Target, an acetyltransferase of the isoleucine patch superfamily from Acidobacteriota: MTTAVQEPHQDTQSTIEIPRPMPEAEAIYRRWVAHLHAEFSRNTTCVRRSEIVRDELHMLLLGRPHGGRMNAALISELPMSVLAESIDPRNVTLPAEMEEDLDRDRFNPIKPLIWFWRGFDRTVLGQNLWLGLRFRSMLGHHIFAGLGTGVRFYRDVVFERGYTLTFADNTIIRPGTRINDREPLNLSGTVS
Starting binder, a 63-residue minibinder: MTYDRNLDRLVFRLSPESRAAFFAAVRRILDPAYGDESIEANVRVSEQITAALLRLLREDARR

Computed backbone of the complex, before any changes:
């Protein structure tokens, strides 16, 4: 059993309030995250989750064409085939898949969500603090072995397996944290 | 997915009066949820927002 070192004081473990976006934006963000949560709750197989993630990443990375100046010639010049194949989690090899001791039955259903997490963080949305915390917490609900209340994942957090991780209530994973999760690991407090 | 995004865009098709009513409703829905970061609260809030939008779209269409 591995216990993460909890260095911060008890007072620093409490959730710090995140400044709210404008109500109009918050409504849009909340509806999007709730929709994805429902989709991943209803669809638990690698195939179905890959299709959902493919479609969402297509929207996030390729955007909506500008109607007045986007035309077929401009769109045809994008490296769409390489990107289009790579946004489908079924066409992606993640580093954990190189490891012979990976539990593939536990990994395969969450692999699309790990890819989604990484793709999200590569967009400007990953830098949107309020949205990013809710998006990653929603994905974490479906990825991790256990996820407490009030857990925060800041941008650029790296983990490989996901199914080995359990997070205590109010755990904070600071930006850029790299988690070695080859073996089961329980995390608490502020991690960096 | 695309269907939900289309609902967000329909806010701009509301009459000025209905759009103001929608944002007032959103503020009322969001105020009790402030500080509750749970997924369950988010689902409930999202359902309430969607219902408010659909109601106001129907009211505008009857004119």
């Amino acid at each position: 059993m591995t216990t993460a070192v909890q260095e911060p004081h008890q007072d620093t473990q409490s959730t710090i309030e995140i400044p709210r976006p404008m109500p109009e934006a918050e409504a849009i963000y909340r509806r999007w995250v709730a929709h994805l949560h429902a989709e991943f709750s209803r669809n638990t197989t690698c195939v179905r989750r890959s299709e959902i993630v493919r479609d969402e990443l297509h929207m996030l990375l390729l955007g909506r064409p500008h109607g007045g100046r986007m035309n077929a010639a401009l769109i045809s010049e994008l490296p769409m085939s390489v990107l289009a194949e790579s946004i489908d989690p079924r066409n992606v090899t993640l580093p954990a898949e190189m490891e012979e001791d990976l539990d593939r039955d536990r990994f395969n259903p969450i692999k699309p969500l790990i890819w989604f997490w990484r793709g999200f963080d590569r967009t400007v949305l990953g830098q949107n603090l309020w949205l990013g915390l809710r998006f990653r917490s929603m994905l974490g609900h479906h990825i991790f072995a256990g996820l407490g209340t009030g857990v925060r994942f800041y941008r650029d957090v790296v983990f490989e397996r996901g199914y080995t991780l359990t997070f205590a209530d109010n755990t904070i994973i600071r930006p850029g944290t790299r988690i070695n999760d080859r073996e089961p690991l329980n995390l608490s407090g502020t991690v960096s | 997915m695309t269907y939900d995004r289309n609902l967000d865009r329909l806010v701009f098709r509301l009459s000025p009066e209905s759009r103001a009513a929608f944002f007032a409703a959103v503020r009322r829905i969001l105020d009790p949820a402030y500080g509750d970061e749970s997924i369950e609260a988010n689902v409930r809030v999202s359902e309430q927002i969607t219902a408010a939008l659909l109601r106001l779209l129907r009211e505008d269409a009857r004119r």

The binder sits on a helical, strongly basic face of the target. R20, R30, R31, R134 and R152 supply positive charge, E17, E24, E26 and E56 offer scattered negative charge, and P23, A27, W32, V33 and M59 add greasier surface. In the starting design, the binder's L30 covers P23 and E26, its N42 and S46 side chains hydrogen-bond to the backbone of R30, and its R5 pairs with E56. All structures and binding effects described here are computed predictions; none has been measured in a laboratory. Each step below tests one or more mutations on the incumbent, the best design so far.

Q: What do L30I, in the binder's second helix, and S46M, in its third, do together?

A: The predicted effect is strongly negative, and the starting design remains the incumbent. L30 packs on P23 and E26 while its backbone hydrogen-bonds to R20; S46 reaches the backbone of R30 and lies against R31. The variant has no reliably modelled pose, so its new contacts can't be read. S46M is the larger chemical change, swapping a small polar side chain for a long greasy one, and may be the costlier half, but the pair doesn't separate them.

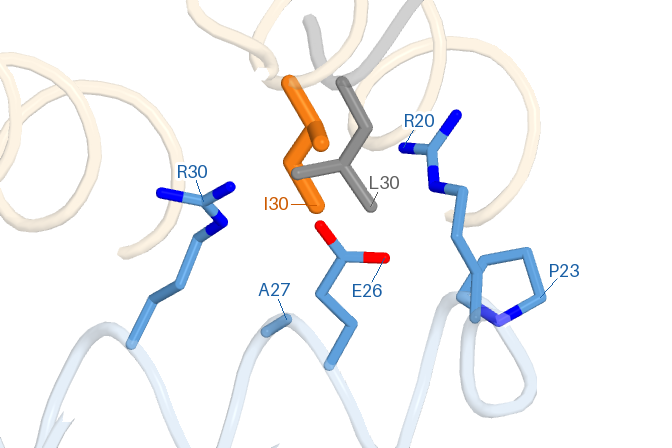
L30I in close-up, with the old side chain in gray, the new one in orange and target residues R20, P23, E26, A27 and R30 in blue. Only one of the repeated predictions is pictured each time, with dashes for its possible hydrogen bonds; the description keeps to bonds found in a majority of the models.

Q: What if L30V is combined with Y34R, in the loop after helix 2, and I49V, in helix 3?

A: Predicted binding is stronger, and this triple mutant becomes the incumbent. V30 keeps the contacts of L30 and adds A27. Y34 only packs on R20, whereas R34 also forms a salt bridge with E17, despite sitting near the like charge of R20. V49 still packs on R31 but gives up A27. Around them, the side-chain hydrogen bonds from N42 and S46 to the backbone of R30 disappear, while the backbones of A33 and D36 gain hydrogen bonds to R30. The new charge pair with E17 is a plausible contributor, though the three mutations can't be ranked.

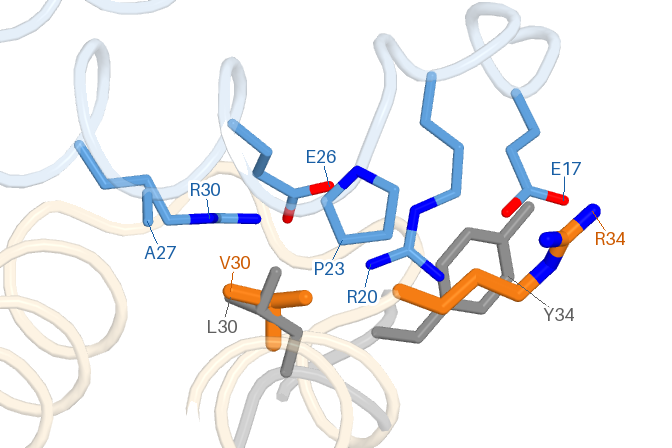
L30V and Y34R in close-up, with target residues E17, R20, P23, E26, A27 and R30.

Q: How does the incumbent respond to Y3H and D4N in the N-terminal loop, plus A33N at the end of helix 2?

A: This combination is predicted to be very damaging, so the incumbent stays. Y3 packs on H35, D4 lies only at the fringe of R31, and the backbone of A33 hydrogen-bonds to R30. No dependable pose shows what replaces those contacts. D4N does remove a negative charge near a basic residue, which may hurt, but its share of the loss is unknown.

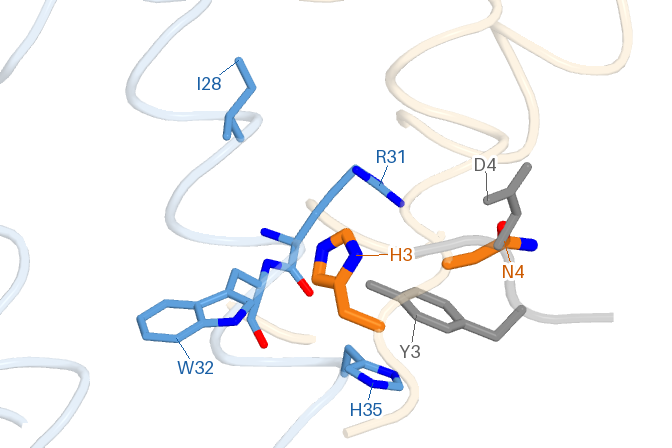
Y3H and D4N laid onto the earlier design's pose, near target residues I28, R31, W32 and H35.

Q: Can the binder take Y3E in the N-terminal loop, F23V in helix 2 and E37D in the loop before helix 3?

A: Predicted binding is much weaker, and the incumbent is kept. Y3 covers H35, F23 packs on E24, and E37 bridges to R152 while touching R134. The variant's pose is too uncertain to trace their fate. Two aromatic side chains vanish at once, so lost packing surface is a reasonable suspect, with E37D as a further unknown.

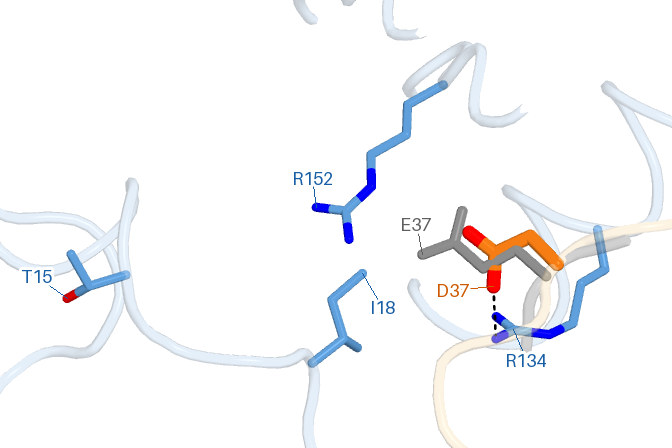
E37D in close-up, with target residues T15, I18, R134 and R152.

Q: What changes with D31E in helix 2 and N42D in helix 3?

A: Predicted binding is stronger, making this the incumbent. D31 hardly reaches R20, but the longer E31 forms a salt bridge with it. N42 hydrogen-bonds to R30 and packs there; D42 keeps the packing and makes a salt bridge instead. Both mutations put negative charge to work against target arginines, which probably accounts for the gain, though not for how it divides between them.

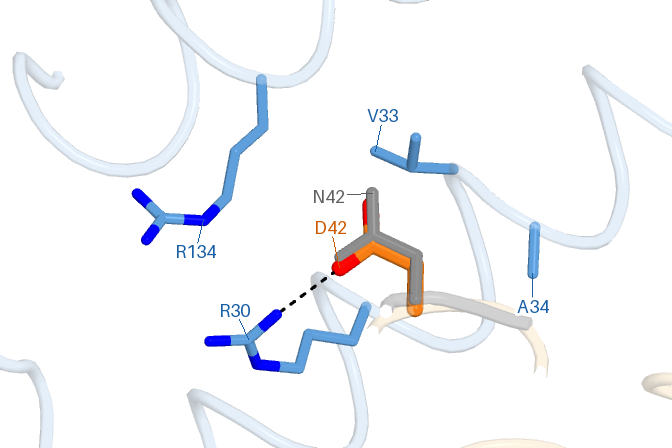
N42D in close-up, with target residues R30, V33, A34 and R134.

Q: What follows from V30Y in helix 2, E37N in the loop and S46N in helix 3?

A: The step is predicted to be highly damaging, and the incumbent holds. V30 packs on P23, E26 and A27, E37 bridges to R152, and S46 hydrogen-bonds to R31 through both side chain and backbone. The model settles on no convincing pose for the variant. E37N removes the charge that pairs with R152, one likely cost among three mutations.

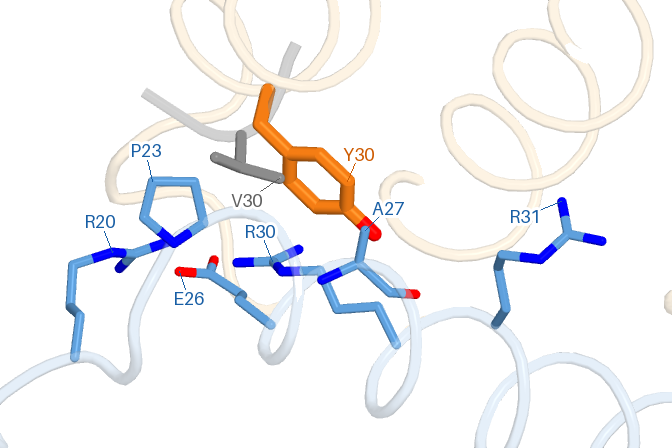
V30Y in close-up, with target residues R20, P23, E26, A27, R30 and R31.

Q: Do the conservative mutations E37D and T50S, in the loop and helix 3, preserve binding?

A: Not fully: predicted binding is weaker, so the incumbent remains. D37 trades the salt bridge with R152 for one with R134, while S50 retains the hydrogen bond of T50 to R31. The shorter acid at 37 may be less well placed, but a switch of partners alone doesn't prove that it causes the loss.

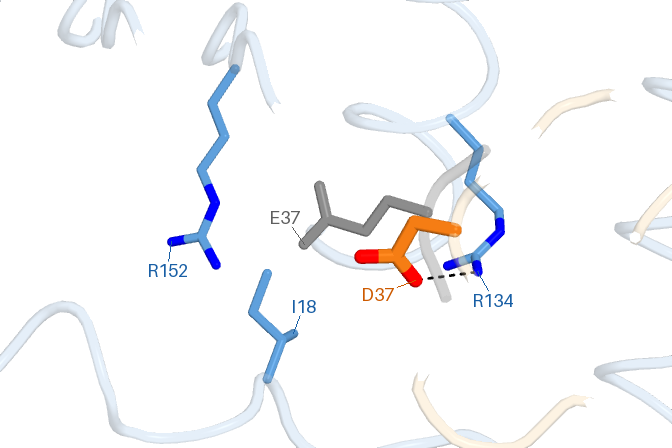
E37D in close-up, with target residues I18, R134 and R152.

Q: Would R27K in helix 2 and S46I in helix 3 be accepted?

A: The predicted effect is strongly negative, and the incumbent is unchanged. R27 packs on P23 and bridges to E24; S46 packs on R31 and hydrogen-bonds to it. There is no trustworthy pose to compare. Lysine keeps the positive charge at 27, whereas isoleucine removes the polar group at 46, so S46I is the more obvious suspect without being isolated.

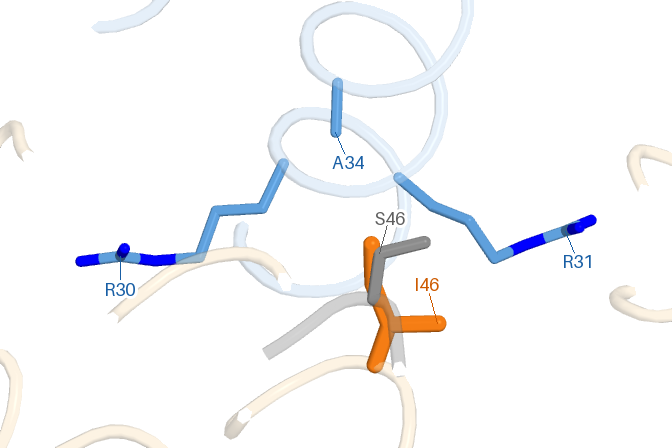
S46I in close-up, with target residues R30, R31 and A34.

Q: What if E31D in helix 2 joins the earlier pair, E37D and T50S?

A: Predicted binding is far weaker, and the incumbent stays. D31 loses the salt bridge with R20. D37 again turns from R152 to R134, where D42 now bridges too, and S50 keeps its bond to R31. E37D and T50S without E31D give a smaller predicted loss against the same incumbent, so the added damage points to E31D, whose shorter side chain probably falls short of R20.

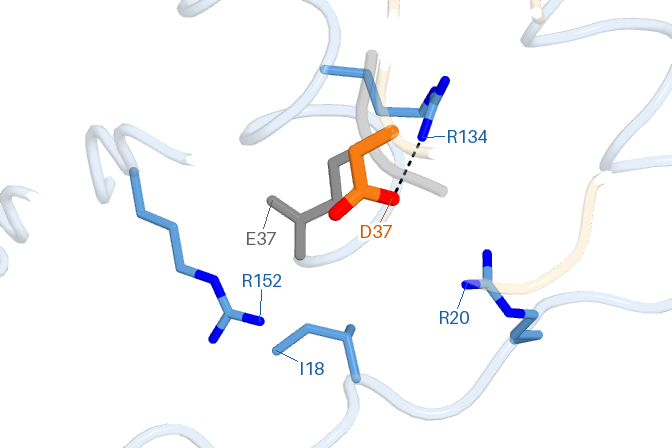
E37D in close-up, with target residues I18, R20, R134 and R152.

Q: Can mutations away from the interface matter, as with F12G in helix 1 and E59R in helix 3?

A: The predicted effect is positive, and this pair enters the incumbent. Neither position holds a steady target contact before or after. Elsewhere, Y3 gains packing on W32 while D8 loses a salt bridge with R31. These mixed shifts don't explain the improvement, and neither mutation can claim it.

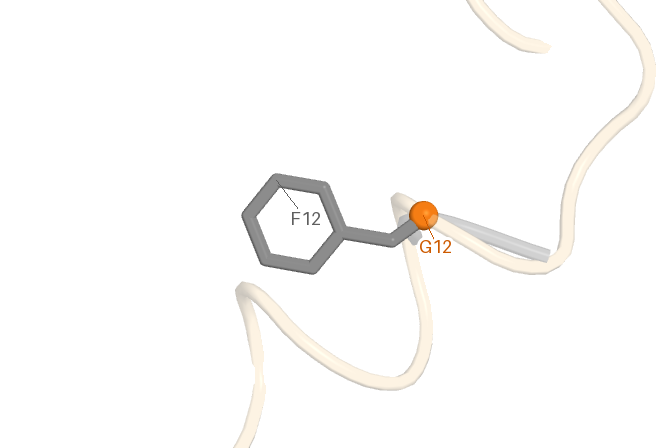
F12G in close-up, with no target residue near enough to be drawn.

Q: What do R34Q in the loop and V43D in helix 3 do?

A: Predicted binding is weaker, leaving the incumbent in place. Q34 still packs on R20 and no longer brings like charge near it, but the salt bridge with E17 is gone. Position 43 grazes A34 either way. Losing the charge pair with E17 is the clearest likely cost, although V43D may contribute.

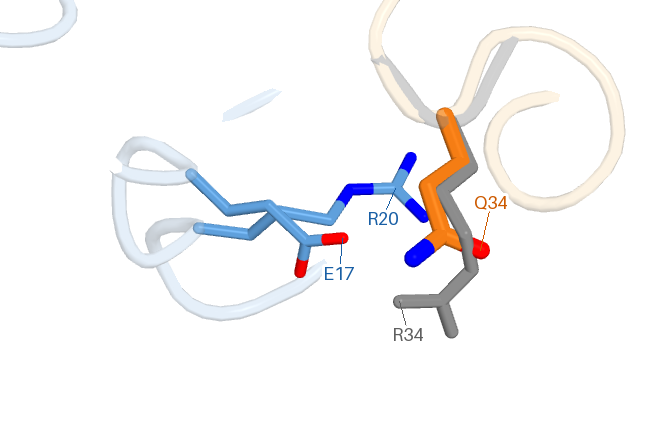
R34Q in close-up, with target residues E17 and R20.

Q: How are two tyrosines received, V30Y in helix 2 and S46Y in helix 3?

A: They are predicted to be severely damaging together, so the incumbent survives. V30 packs on P23, E26 and A27, with its backbone bonded to R20, and S46 packs on R31. The variant yields no firm pose. Both replacements are much larger, so crowding is a fair inference, but it can't be assigned to one site.

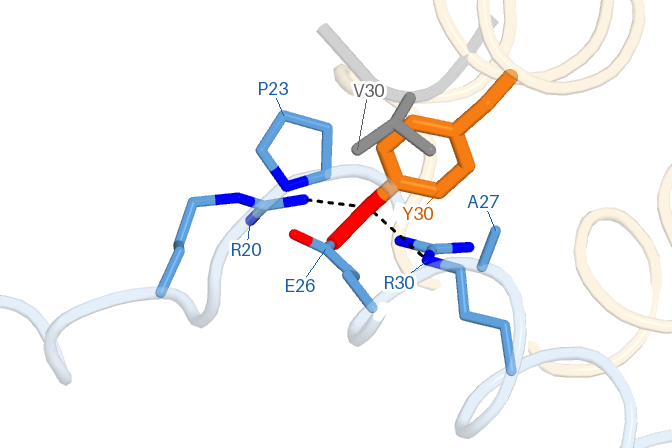
V30Y in close-up, with target residues R20, P23, E26, A27 and R30.

Q: Does shrinking one helix 3 side chain and enlarging another, V43A with V49I, help?

A: No, predicted binding is weaker and the incumbent stands. A43 grazes A34 just as V43 does. I49 packs on A27 as well as R31, where V49 packs on R31 alone. More contact accompanies a worse prediction, so the contacts don't explain this result.

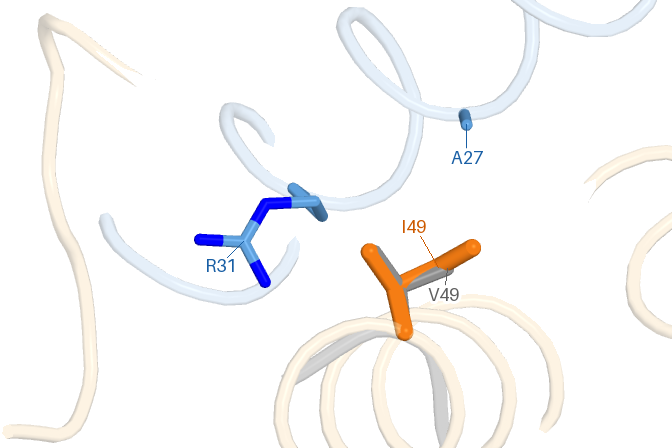
V49I in close-up, with target residues A27 and R31.

Q: What is the effect of E37A in the loop and T50V in helix 3?

A: Predicted binding drops sharply, and the incumbent is retained. A37 loses the salt bridge with R152 and merely brushes R134; position 50 has only marginal contact with R31 in both versions. The missing charge at 37 is the likeliest reason, though T50V comes with it.

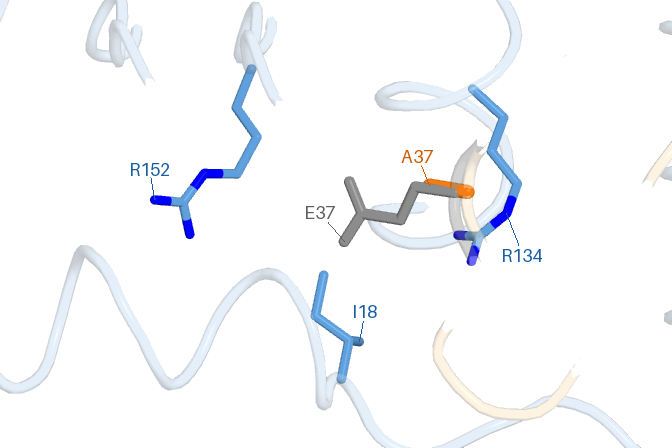
E37A in close-up, with target residues I18, R134 and R152.

Q: What about Y3W in the N-terminal loop, R27V in helix 2 and D36Q in the loop before helix 3?

A: This step is predicted to be very damaging, so the incumbent remains. W3 packs on R31, W32 and H35, as Y3 does. Q36 keeps its backbone hydrogen bond to R30 and gains one to R134. V27 still packs on P23 but loses the salt bridge with E24, the one clear loss here and a probable contributor.

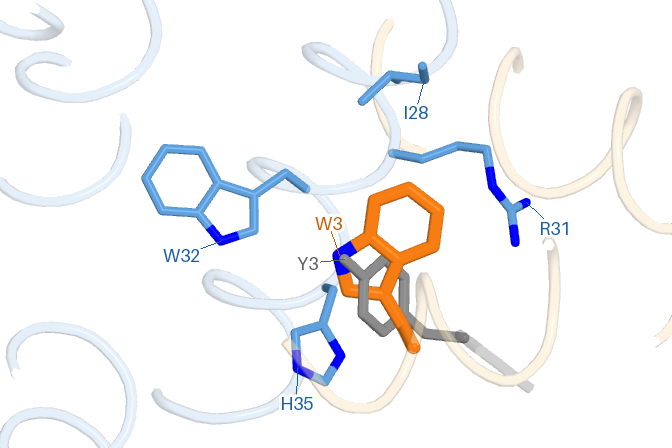
Y3W in close-up, with target residues I28, R31, W32 and H35.

Q: Can the N-terminal loop take R5P alongside E37D in the later loop?

A: The predicted effect is strongly negative, and the incumbent is kept. P5 has no steady target contact, so the salt bridge from R5 to E56 is lost. D37 once more pairs with R134 rather than R152. Proline can't replace arginine's charge, which likely matters, but the two mutations aren't separated.

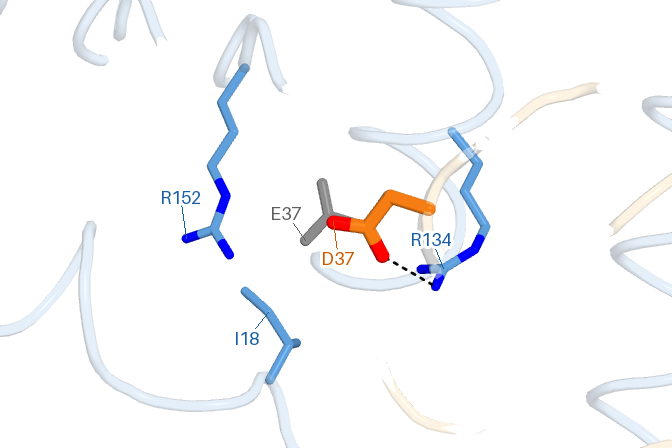
E37D in close-up, with target residues I18, R134 and R152.

Q: And D4E in the N-terminal loop with E37F in the later one?

A: Predicted binding is weaker, and the incumbent stays. E4 lies at the edge of W32 where D4 lies at the edge of R31. F37 packs on R134 but can't form the salt bridge that E37 makes with R152. Packing probably doesn't repay the lost charge pair, with D4E a lesser uncertainty.

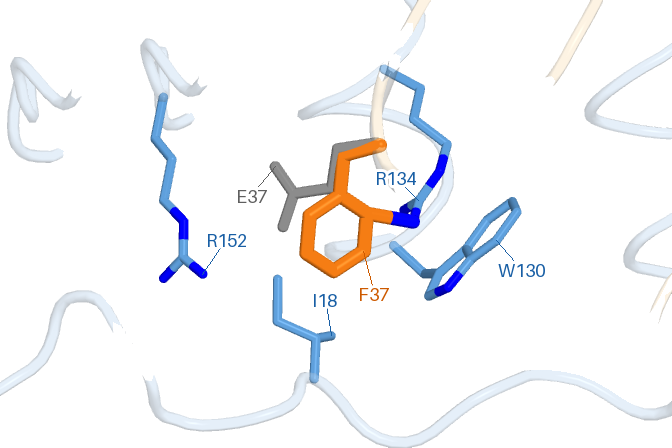
E37F in close-up, with target residues I18, W130, R134 and R152.

The overall best is therefore the incumbent carrying L30V, Y34R, I49V, D31E, N42D, F12G and E59R, with far stronger predicted binding than the start.

Final binder: MTYDRNLDRLVGRLSPESRAAFFAAVRRIVEPARGDESIEADVRVSEQVTAALLRLLRRDARR

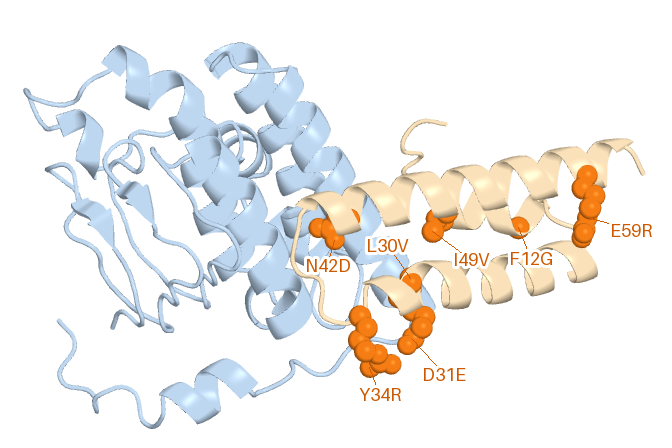
The whole final complex, with the target in pale blue, the binder in pale orange and the side chains that differ from the start as orange spheres.

What does this target want from a binder? Above all, the predictions favor acids placed against its arginines: E31 for R20, E37 for R152 and D42 for R30. Length matters at 31, where aspartate falls short. At 37, aspartate, asparagine, alanine and phenylalanine all appear only in losing combinations, so glutamate is the safest choice, though none was tested alone.

The target's few acids call for positive charge: R5 for E56, R27 for E24 and R34 for E17. Proline at 5, lysine or valine at 27 and glutamine at 34 all come with losses, each in company.

Between the charges, the predictions favor compact side chains. V30 suits the patch of P23, E26 and A27, while tyrosine there features in two large losses. S46 beside R31 is best left small: methionine, asparagine, isoleucine and tyrosine all accompany large losses. V49 is preferred to isoleucine, for reasons the contacts don't show. An aromatic Y3 fits over R31, W32 and H35, and its replacements by histidine, glutamate and tryptophan all sit in losing groups.

The gain from F12G and E59R remains unexplained, so it offers no general rule. The main things to avoid are giving up a charge pair for grease and adding bulk at 30 or 46.